# Mutating an antibody Fv against UPF0145 protein TT_C1581

The starting design was an antibody Fv modelled against a helix and a neighbouring strand and loop of TT_C1581, a UPF0145 protein from Thermus thermophilus. All structures and mutation effects here were computed, not measured experimentally.

Target: MGVMEILVSTLEAVPGYRVAQVLGVVKGSTVRSKHLGKDLLAGLRTLVGGELPEYTEMLQEAREVAEARMLEEARRLGAHAVLGVRYATASVMQGAAEILVYGTAVRLEPARER

Starting design: VH: QVQLVQSGAEVKKPGSSVKVSCKASGYTFRTYYIHWVRQAPGQGLEWMGEILAIRDTTDYNQRFKGRVTITADESTSTAYMELSSLRSEDTAVYYCARSDYANDDIFDIWGQGTLVTVSS VL: DIVMTQTPLSLSVTPGQPASISCRSSQSLLDSDGDNYLHWYLQKPGQSPQLLIYEASNRFSGVPDRFSGSGSGTDFTLKISRVEAEDVGVYYCMQGLEDTYTFGQGTKLEIK

Predicted starting complex, target first:
Amino acid sequence: MGVMEILVSTLEAVPGYRVAQVLGVVKGSTVRSKHLGKDLLAGLRTLVGGELPEYTEMLQEAREVAEARMLEEARRLGAHAVLGVRYATASVMQGAAEILVYGTAVRLEPARER
Amino acid sequence: QVQLVQSGAEVKKPGSSVKVSCKASGYTFRTYYIHWVRQAPGQGLEWMGEILAIRDTTDYNQRFKGRVTITADESTSTAYMELSSLRSEDTAVYYCARSDYANDDIFDIWGQGTLVTVSS
Amino acid sequence: DIVMTQTPLSLSVTPGQPASISCRSSQSLLDSDGDNYLHWYLQKPGQSPQLLIYEASNRFSGVPDRFSGSGSGTDFTLKISRVEAEDVGVYYCMQGLEDTYTFGQGTKLEIK
């Protein structure tokens, strides 16, 4: 593989490979506070089936942006993979919601026979 | 390093369409907004709309609804603004500008502008 | 839409003297997060706009410290402590609180 995308996994290992180097923790986060309170109230007034579509789409977008930022950090480090990936949400106090994604950036090499 | 470079000036007839390009470099295009702002000769600034390329999320100024279409191509890091049904009042310099996802209203980098002239 | 009103629309200043530009919004720009969604741009002659001040009072990177922003809610002020020749151009305030972003009419700063 000449140019390859960084593997992202919640697992701590990749079959057929071993961790050649731990490059460090990488993370991506984003905060979307603007209009959060207003959007929540508007969504509650239109609630159908217990889902708030406007917030669902906003949170999906925020997760994708956070993931992209974590991967940007991993690329700068020369990673082959980000392992042990976890997602966390931070407080919505003060009308803000933070999406955090993090993992361990690593370089991989083929596992040796032994 | 971070820059936005726009396509060249255009002369158009009333009733036609124009598509202006804005090529980004020096940063991760898909996680920043691109905005379009126009300025008629001797006039102020008017925001037209925005796009976030990662999900093709757009939002438009209602004054242009139905006439403006904003698109993005992640593979070329280029945003486009297409304005249809042109009138002489659409003669303006059209700017693209970027903002960070978290502060979508702070336009920190601007393109050089594209003059679009609409004349019969 | 939130209407942004700048005063004065034109300002002629002797080099080295202070200048002050007012921006008033039709609605409060102070959001529940404690931030004012008010930004200042300068458009020098023949150039694109450039960011000067964000969120009412924060200078953008590379902006000289003779520029300062103040105000909250509906009333905002941009001050230049000592005007220099390079400061000529049109100054715009912009609100970023509502979905449709709007600019003030602009204030043209000239050297006399």
């Amino acid at each position: 593989m000449g140019v390859m995308e960084i593997l992202v996994s919640t697992l701590e290992a990749v079959p057929g490979y071993r961790v050649a180097q731990v490059l460090g923790v990488v993370k991506g986060s984003t905060v979307r506070s603007k209009h959060l309170g207003k959007d929540l109230l508007a969504g509650l007034r239109t609630l159908v089936g217990g889902e708030l579509p406007e917030y669902t789409e906003m949170l999906q977008e925020a997760r994708e942006v956070a993931e992209a930022r974590m991967l940007e950090e991993a690329r700068r480090l020369g990673a082959h993979a980000v392992l042990g990936v976890r997602y966390a949400t931070a407080s919505v106090m003060q009308g803000a919601a933070e999406i955090l994604v993090y993992g361990t950036a690593v370089r991989l090499e083929p596992a040796r026979e032994r | 390093q971070v820059q936005l470079v726009q396509s060249g000036a255009e002369v158009k007839k009333p009733g036609s369409s124009v598509k202006v390009s804005c090529k980004a470099s020096g940063y991760t295009f898909r996680t920043y907004y691109i905005h379009w702002v126009r300025q008629a000769p001797g006039q102020g600034l008017e925001w037209m709309g925005e796009i976030l390329a990662i999900r093709d999320t757009t939002d438009y100024n209602q004054r242009f609804k139905g006439r403006v279409t904003i698109t993005a191509d992640e593979s070329t890091s280029t945003a486009y603004m297409e304005l249809s049904s042109l009138r002489s009042e659409d003669t303006a310099v059209y700017y693209c500008a970027r903002s960070d996802y978290a502060n979508d209203d702070i336009f920190d980098i601007w393109g050089q502008g594209t003059l679009v002239t609409v004349s019969s | 839409d939130i209407v942004m009103t700048q005063t004065p629309l034109s300002l002629s200043v002797t080099p080295g003297q202070p200048a002050s530009i007012s921006c008033r919004s039709s609605q409060s720009l102070l959001d529940s997060d404690g931030d004012n969604y008010l930004h200042w741009y300068l458009q020098k002659p023949g150039q694109s706009p450039q960011l000067l001040i964000y969120e009412a009072s924060n200078r953008f990177s590379g902006v000289p410290d003779r520029f300062s922003g103040s105000g909250s809610g509906t009333d905002f002020t941009l001050k230049i402590s000592r005007v220099e020749a390079e400061d000529v151009g049109v100054y715009y305030c912009m609100q970023g609180l509502e979905d449709t972003y709007t600019f003030g009419q602009g204030t043209k700063l000239e050297i006399k």

Binder residues are marked HC (heavy chain) or LC (light chain) and numbered sequentially along each chain; unmarked residues are the target's.

HC Tyr101 lay between the strand (Thr30, Arg32) and the helix (Glu61, Ala62, Val65). Nearby in CDR-H3, HC Asp100, HC Asp104 and HC Asp105 formed salt bridges with a basic set of residues: Arg32, Lys34 and Arg69. CDR-H2 faced the acidic Glu61 and Glu64, while the LC met Ser33, Lys34 and His35. Each variant was built on the best design so far, called the reference, and compared with it.

## 1. HC T28L, HC T57K, LC L97F

With HC T28L, HC T57K and LC L97F, the Fv was predicted to bind better. HC Leu28 traded a hydrogen bond to Glu72 for packing along Ala68, Arg69 and Glu72. HC Lys57 turned a hydrogen bond with Glu61 into a salt bridge, and LC Phe97 stayed against His35 but lost a backbone hydrogen bond. Either the added packing or the charge pairing could have helped. All three mutations were carried forward.

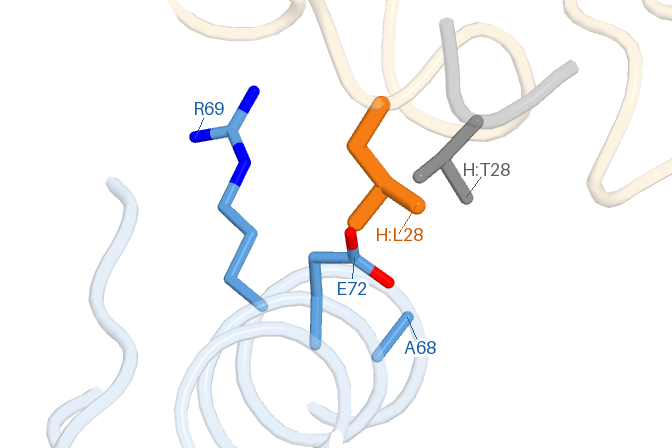
HC T28L beside Ala68, Arg69 and Glu72, with the old side chain gray, the new one orange and target residues blue. Only one of the repeated predictions is pictured each time, with dashes for its possible hydrogen bonds; only those that persist from model to model count as bonds in the text.

## 2. HC Y101R, HC A102D, LC Y37E

The modelled interface improved slightly with HC Y101R, HC A102D and LC Y37E. HC Arg101 paired with Glu61 but gave up the ring's packing against Thr30 and Arg32. Where HC Ala102 had made a backbone hydrogen bond to Ser33, HC Asp102 rested on Thr30 and Val31 and bridged to Arg69. LC Glu37 exchanged hydrogen bonds to the target backbone for a salt bridge with Lys34. Each new charge found an opposite one, though the pose also shifted. This variant became the reference.

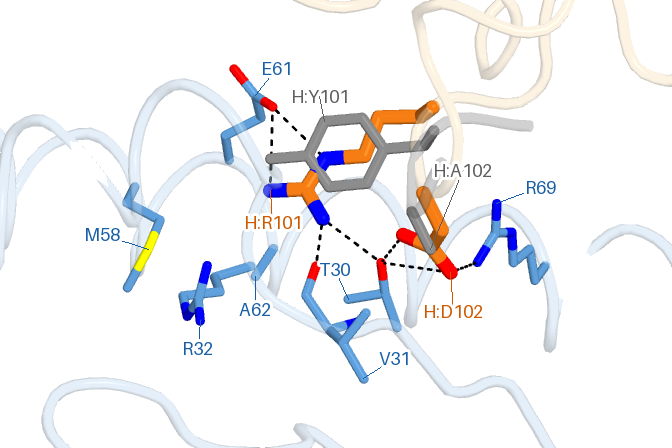
HC Y101R and HC A102D with Thr30, Val31, Arg32, Glu61 and Arg69.

## 3. HC R101Y, HC N103D, LC E37Y

HC R101Y, HC N103D and LC E37Y together were expected to enhance affinity. Both restored tyrosines gave up salt bridges. HC Tyr101 again spanned strand and helix, hydrogen-bonding to Arg32, Glu61 and Ala62, and LC Tyr37 lay against Lys34. HC Asp103 made no lasting contact, where the asparagine had grazed Lys34. Aromatic packing may have been worth more than the lost ion pairs, although the added charge could also have contributed. This became the new reference.

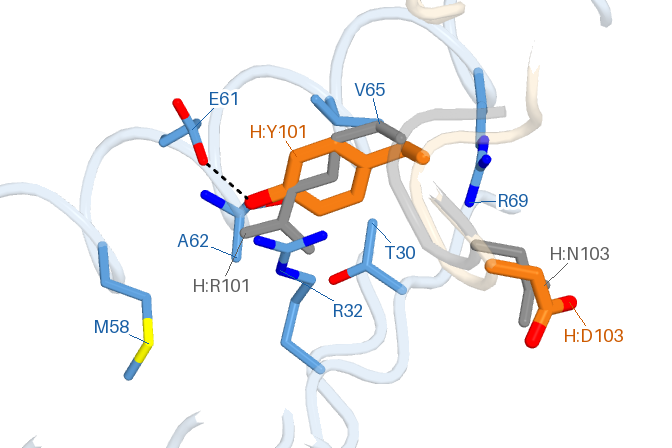
HC R101Y and HC N103D with Thr30, Arg32, Glu61, Ala62 and Val65.

## 4. HC D102A, HC D103N, HC D104Y

Combining HC D102A, HC D103N and HC D104Y was predicted to weaken binding. HC Ala102 lost the salt bridge to Arg69, and HC Tyr104 replaced the one to Arg32 with packing against Arg32, His35 and Lys38. Removing three negative charges beside a basic surface probably cost more than the ring returned. The reference stood.

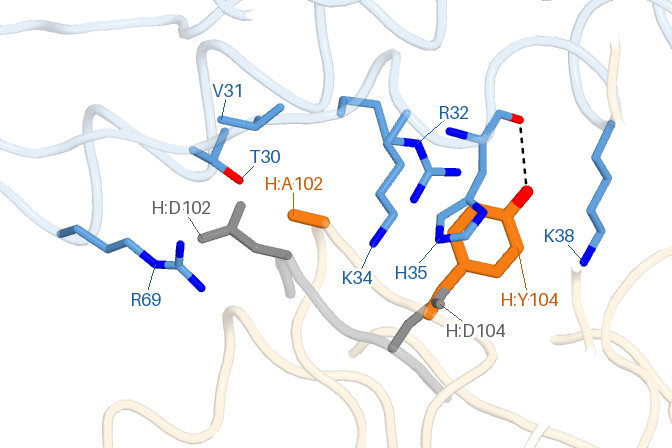
HC D102A and HC D104Y with Val31, Arg32, His35, Lys38 and Arg69.

## 5. HC T31M, HC R55Y, LC D33S

The variant carrying HC T31M, HC R55Y and LC D33S was expected to be a far weaker binder and was dropped. HC Tyr55 hydrogen-bonded to Glu64 but could not reproduce the arginine's salt bridges with Glu57 and Glu64, a likely source of the loss. HC Met31 touched Ala68 and Arg69 instead of Val65, and HC Ile54 lost its helix contacts. LC position 33 remained peripheral.

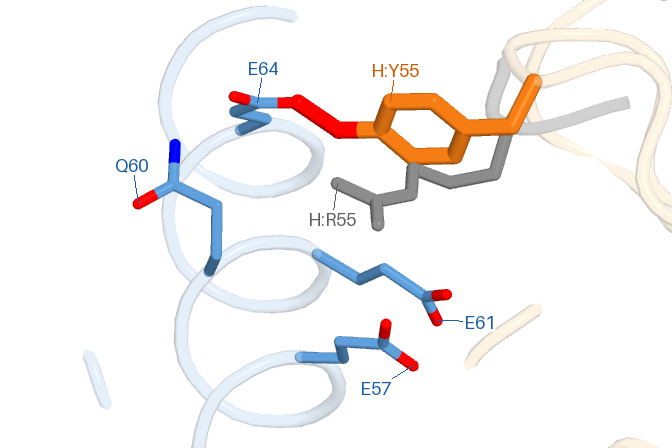
HC R55Y with Glu57, Gln60, Glu61 and Glu64.

## 6. HC D102K, LC S32D, LC Y37D

With HC D102K, LC S32D and LC Y37D, the modelled interface deteriorated. HC Lys102 only brushed the strand and lost the pairing with Arg69. LC Asp32 gained hydrogen bonds to the Gly37 and Lys38 backbone, and LC Asp37 swapped packing on Lys34 for a salt bridge. These gains apparently did not offset the charge reversal and the lost ring, and nothing was kept.

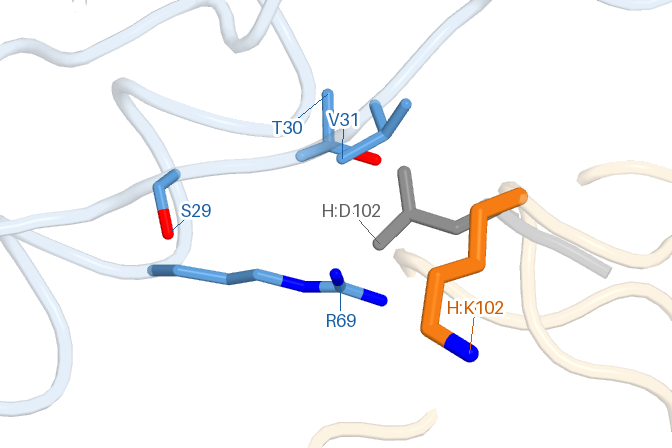
HC D102K with Ser29, Thr30, Val31 and Arg69.

## 7. HC Y33W, LC S32H, LC Y101I

HC Y33W, LC S32H and LC Y101I left predicted binding about the same. All three positions had made only glancing contact in the reference. LC His32 gained packing and a backbone hydrogen bond with Gln94, HC Trp33 merely skimmed Arg32, and LC Ile101 held no contact. These sites seemed to contribute little, and the reference was retained.

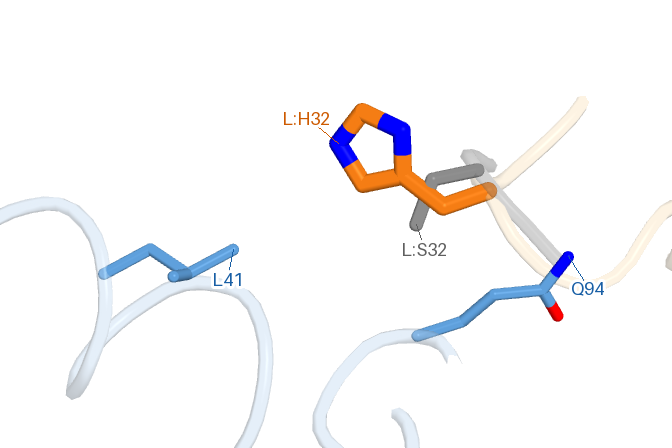
LC S32H with Leu41 and Gln94.

## 8. HC T31V, HC K57H, LC Y101W

Expected affinity hardly moved with HC T31V, HC K57H and LC Y101W. HC Val31 sat on Val65 as the similarly shaped threonine had. HC His57 replaced the Glu61 salt bridge with a hydrogen bond and packing, suggesting that a full charge was not essential there. LC Trp101 found no stable partner. The reference did not change.

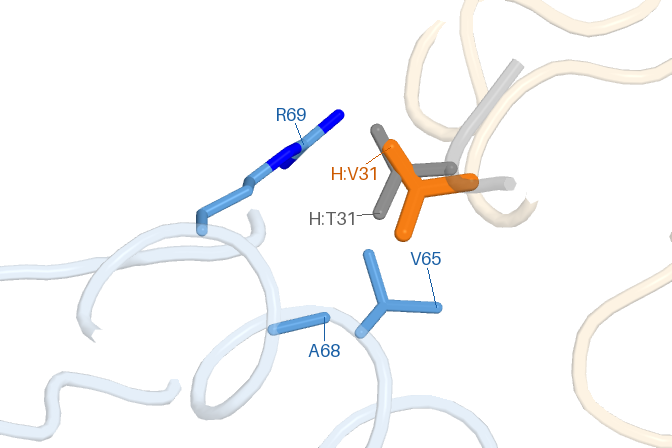
HC T31V with Val65, Ala68 and Arg69.

## 9. HC I54L, HC D102S, LC Y37D

The set HC I54L, HC D102S and LC Y37D was expected to reduce affinity and was not adopted. HC Leu54 preserved the contacts with Glu64 and Val65. HC Ser102 still hydrogen-bonded to the strand but had no charge to offer Arg69, while LC Asp37 again paired with Lys34 in place of the ring's packing. The missing HC carboxylate, the missing LC ring or both may have been responsible.

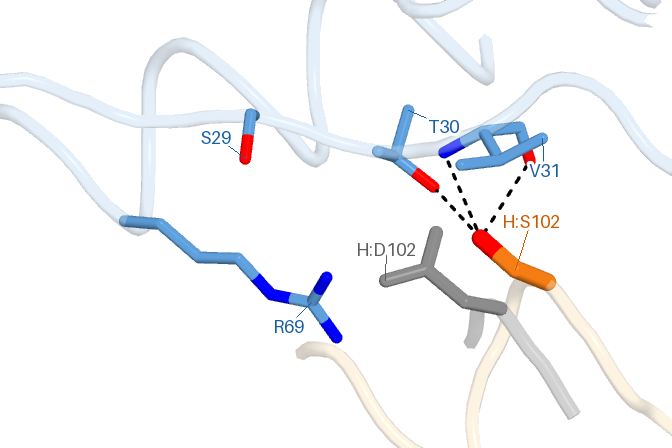
HC D102S with Ser29, Thr30, Val31 and Arg69.

## 10. HC K57R, HC Y101F, LC G96E

After HC K57R, HC Y101F and LC G96E, the Fv was predicted to bind about as well as the reference, which stayed. HC Arg57 maintained the Glu61 salt bridge. HC Phe101 lost the tyrosine's hydrogen bonds but kept most of its packing, and LC Glu96 engaged His35 in place of a backbone bond to Lys34. The ring may have mattered more than its hydroxyl, unless the other mutations compensated.

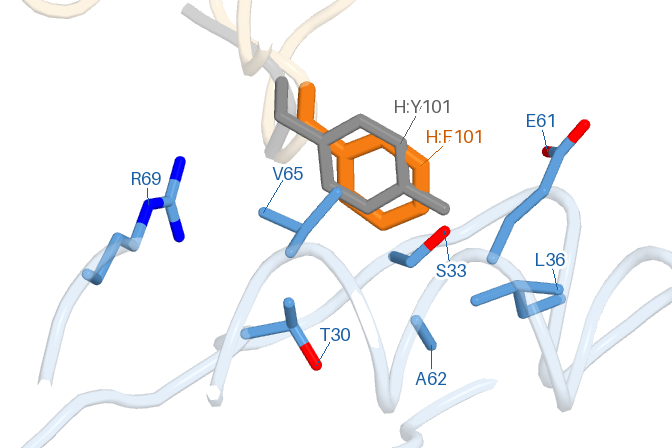
HC Y101F with Thr30, Leu36, Glu61, Ala62 and Val65.

## 11. HC L28M, HC L52H, LC Y37S

The modelled interface deteriorated sharply with HC L28M, HC L52H and LC Y37S. HC Met28 covered much the same helix surface as leucine. However, HC His52 no longer sat firmly on Glu61, and the small LC Ser37 lost contact with Lys34. Looser packing in both chains was a plausible cause, and the variant was discarded.

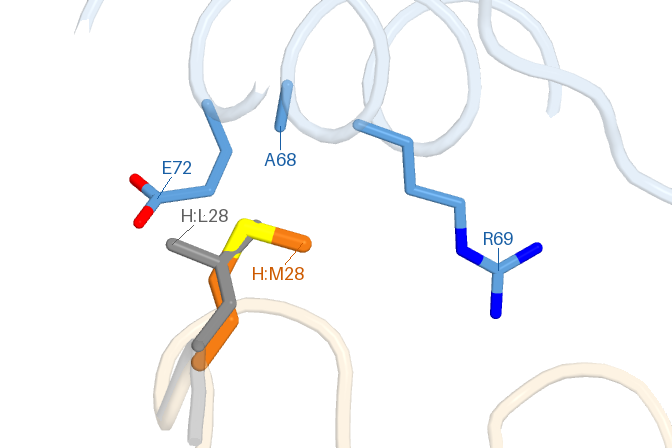
HC L28M with Ala68, Arg69 and Glu72.

## 12. HC L28E, HC L52Y, HC D105Y

HC L28E, HC L52Y and HC D105Y were predicted to weaken binding greatly. HC Glu28 left Ala68 and the like-charged Glu72 to pair with Arg75, and HC Tyr105 lost the salt bridge to Lys34. The bulkier HC Tyr52 reached Val65 as well as Glu61, while HC Ile54 lost Val65. The pose shifted too, making the causes hard to separate. The reference was kept.

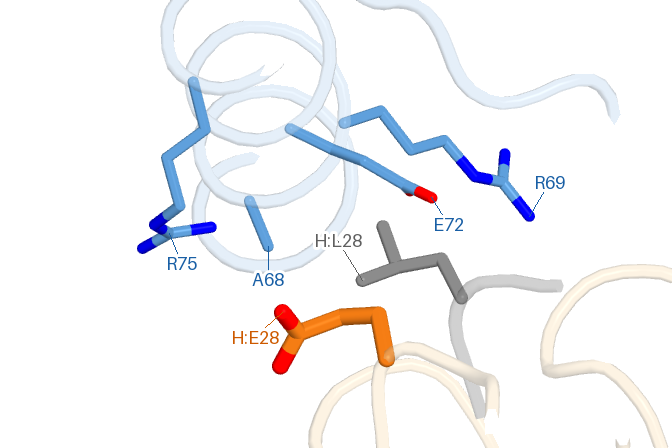
HC L28E with Ala68, Arg69, Glu72 and Arg75.

## 13. HC D102A, LC D33Y, LC Y101L

With HC D102A, LC D33Y and LC Y101L, the variant was predicted to bind worse and was set aside. HC Ala102 still touched Val31 but lost the hydrogen bond to its backbone and the Arg69 salt bridge. LC Tyr33 turned a marginal contact into broad packing that included Leu36 and Leu40, and LC Leu101 stayed clear of the target. The extra surface apparently could not replace HC Asp102.

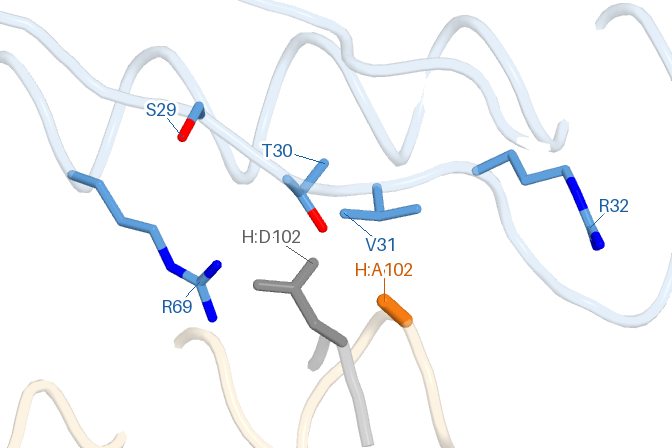
HC D102A with Thr30, Val31, Arg32 and Arg69.

## 14. HC L52Y, LC D33I, LC G96R

HC L52Y, LC D33I and LC G96R were expected to give a weaker binder. LC Arg96 lost the glycine's backbone bond to Lys34 and placed a positive charge near Lys38, probably causing repulsion. LC Ile33 settled against Ser33 and Gln94. HC Tyr52 stayed on Glu61, but HC Ile54 again lost Val65, hinting at crowding. The reference remained.

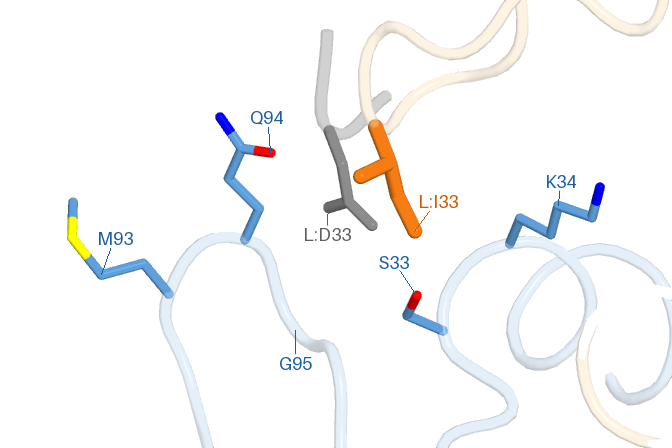
LC D33I with Ser33, Lys34, Gln94 and Gly95.

## The final design and what the predictions favor

Variant 3 was the best overall and was predicted to bind far better than the start, with moderate confidence in its modelled interface. It carried HC T28L, HC T57K, HC A102D, HC N103D and LC L97F.

Final design: VH: QVQLVQSGAEVKKPGSSVKVSCKASGYLFRTYYIHWVRQAPGQGLEWMGEILAIRDKTDYNQRFKGRVTITADESTSTAYMELSSLRSEDTAVYYCARSDYDDDDIFDIWGQGTLVTVSS VL: DIVMTQTPLSLSVTPGQPASISCRSSQSLLDSDGDNYLHWYLQKPGQSPQLLIYEASNRFSGVPDRFSGSGSGTDFTLKISRVEAEDVGVYYCMQGFEDTYTFGQGTKLEIK

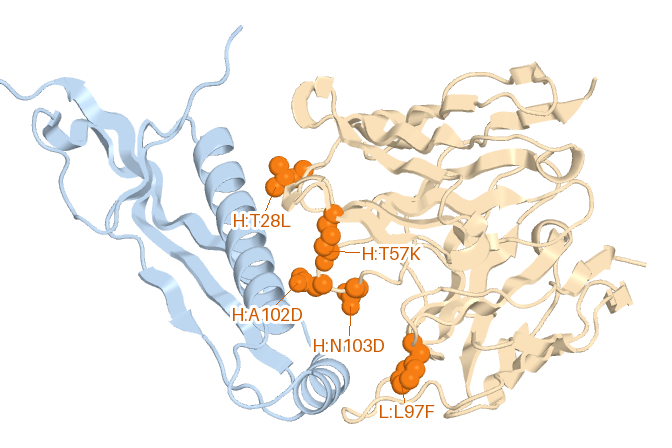
The final complex, with the target pale blue, the binder pale orange and side chains that differ from the start as orange spheres.

Because mutations came in threes, preferences at single positions are inferences. The predictions favored an aromatic ring at HC 101 between strand and helix, flanked by complementary charges. The acidic group comprised HC Asp100 and HC Asp102 for Arg69, HC Asp104 for Arg32, and HC Asp105 for Lys34. The helix glutamates suited HC Arg55 and a basic or hydrogen-bonding residue at HC 57. Aliphatic side chains at HC 28, HC 52 and HC 54 covered the helix, and LC Tyr37 covered Lys34.

Every variant that replaced HC Asp102 or HC Leu52 was predicted to bind worse. The predictions also argued against trading the salt bridges of HC Arg55, HC Asp104 or HC Asp105 for tyrosine, putting a small residue at LC 37, and bringing positive charge close to Lys38.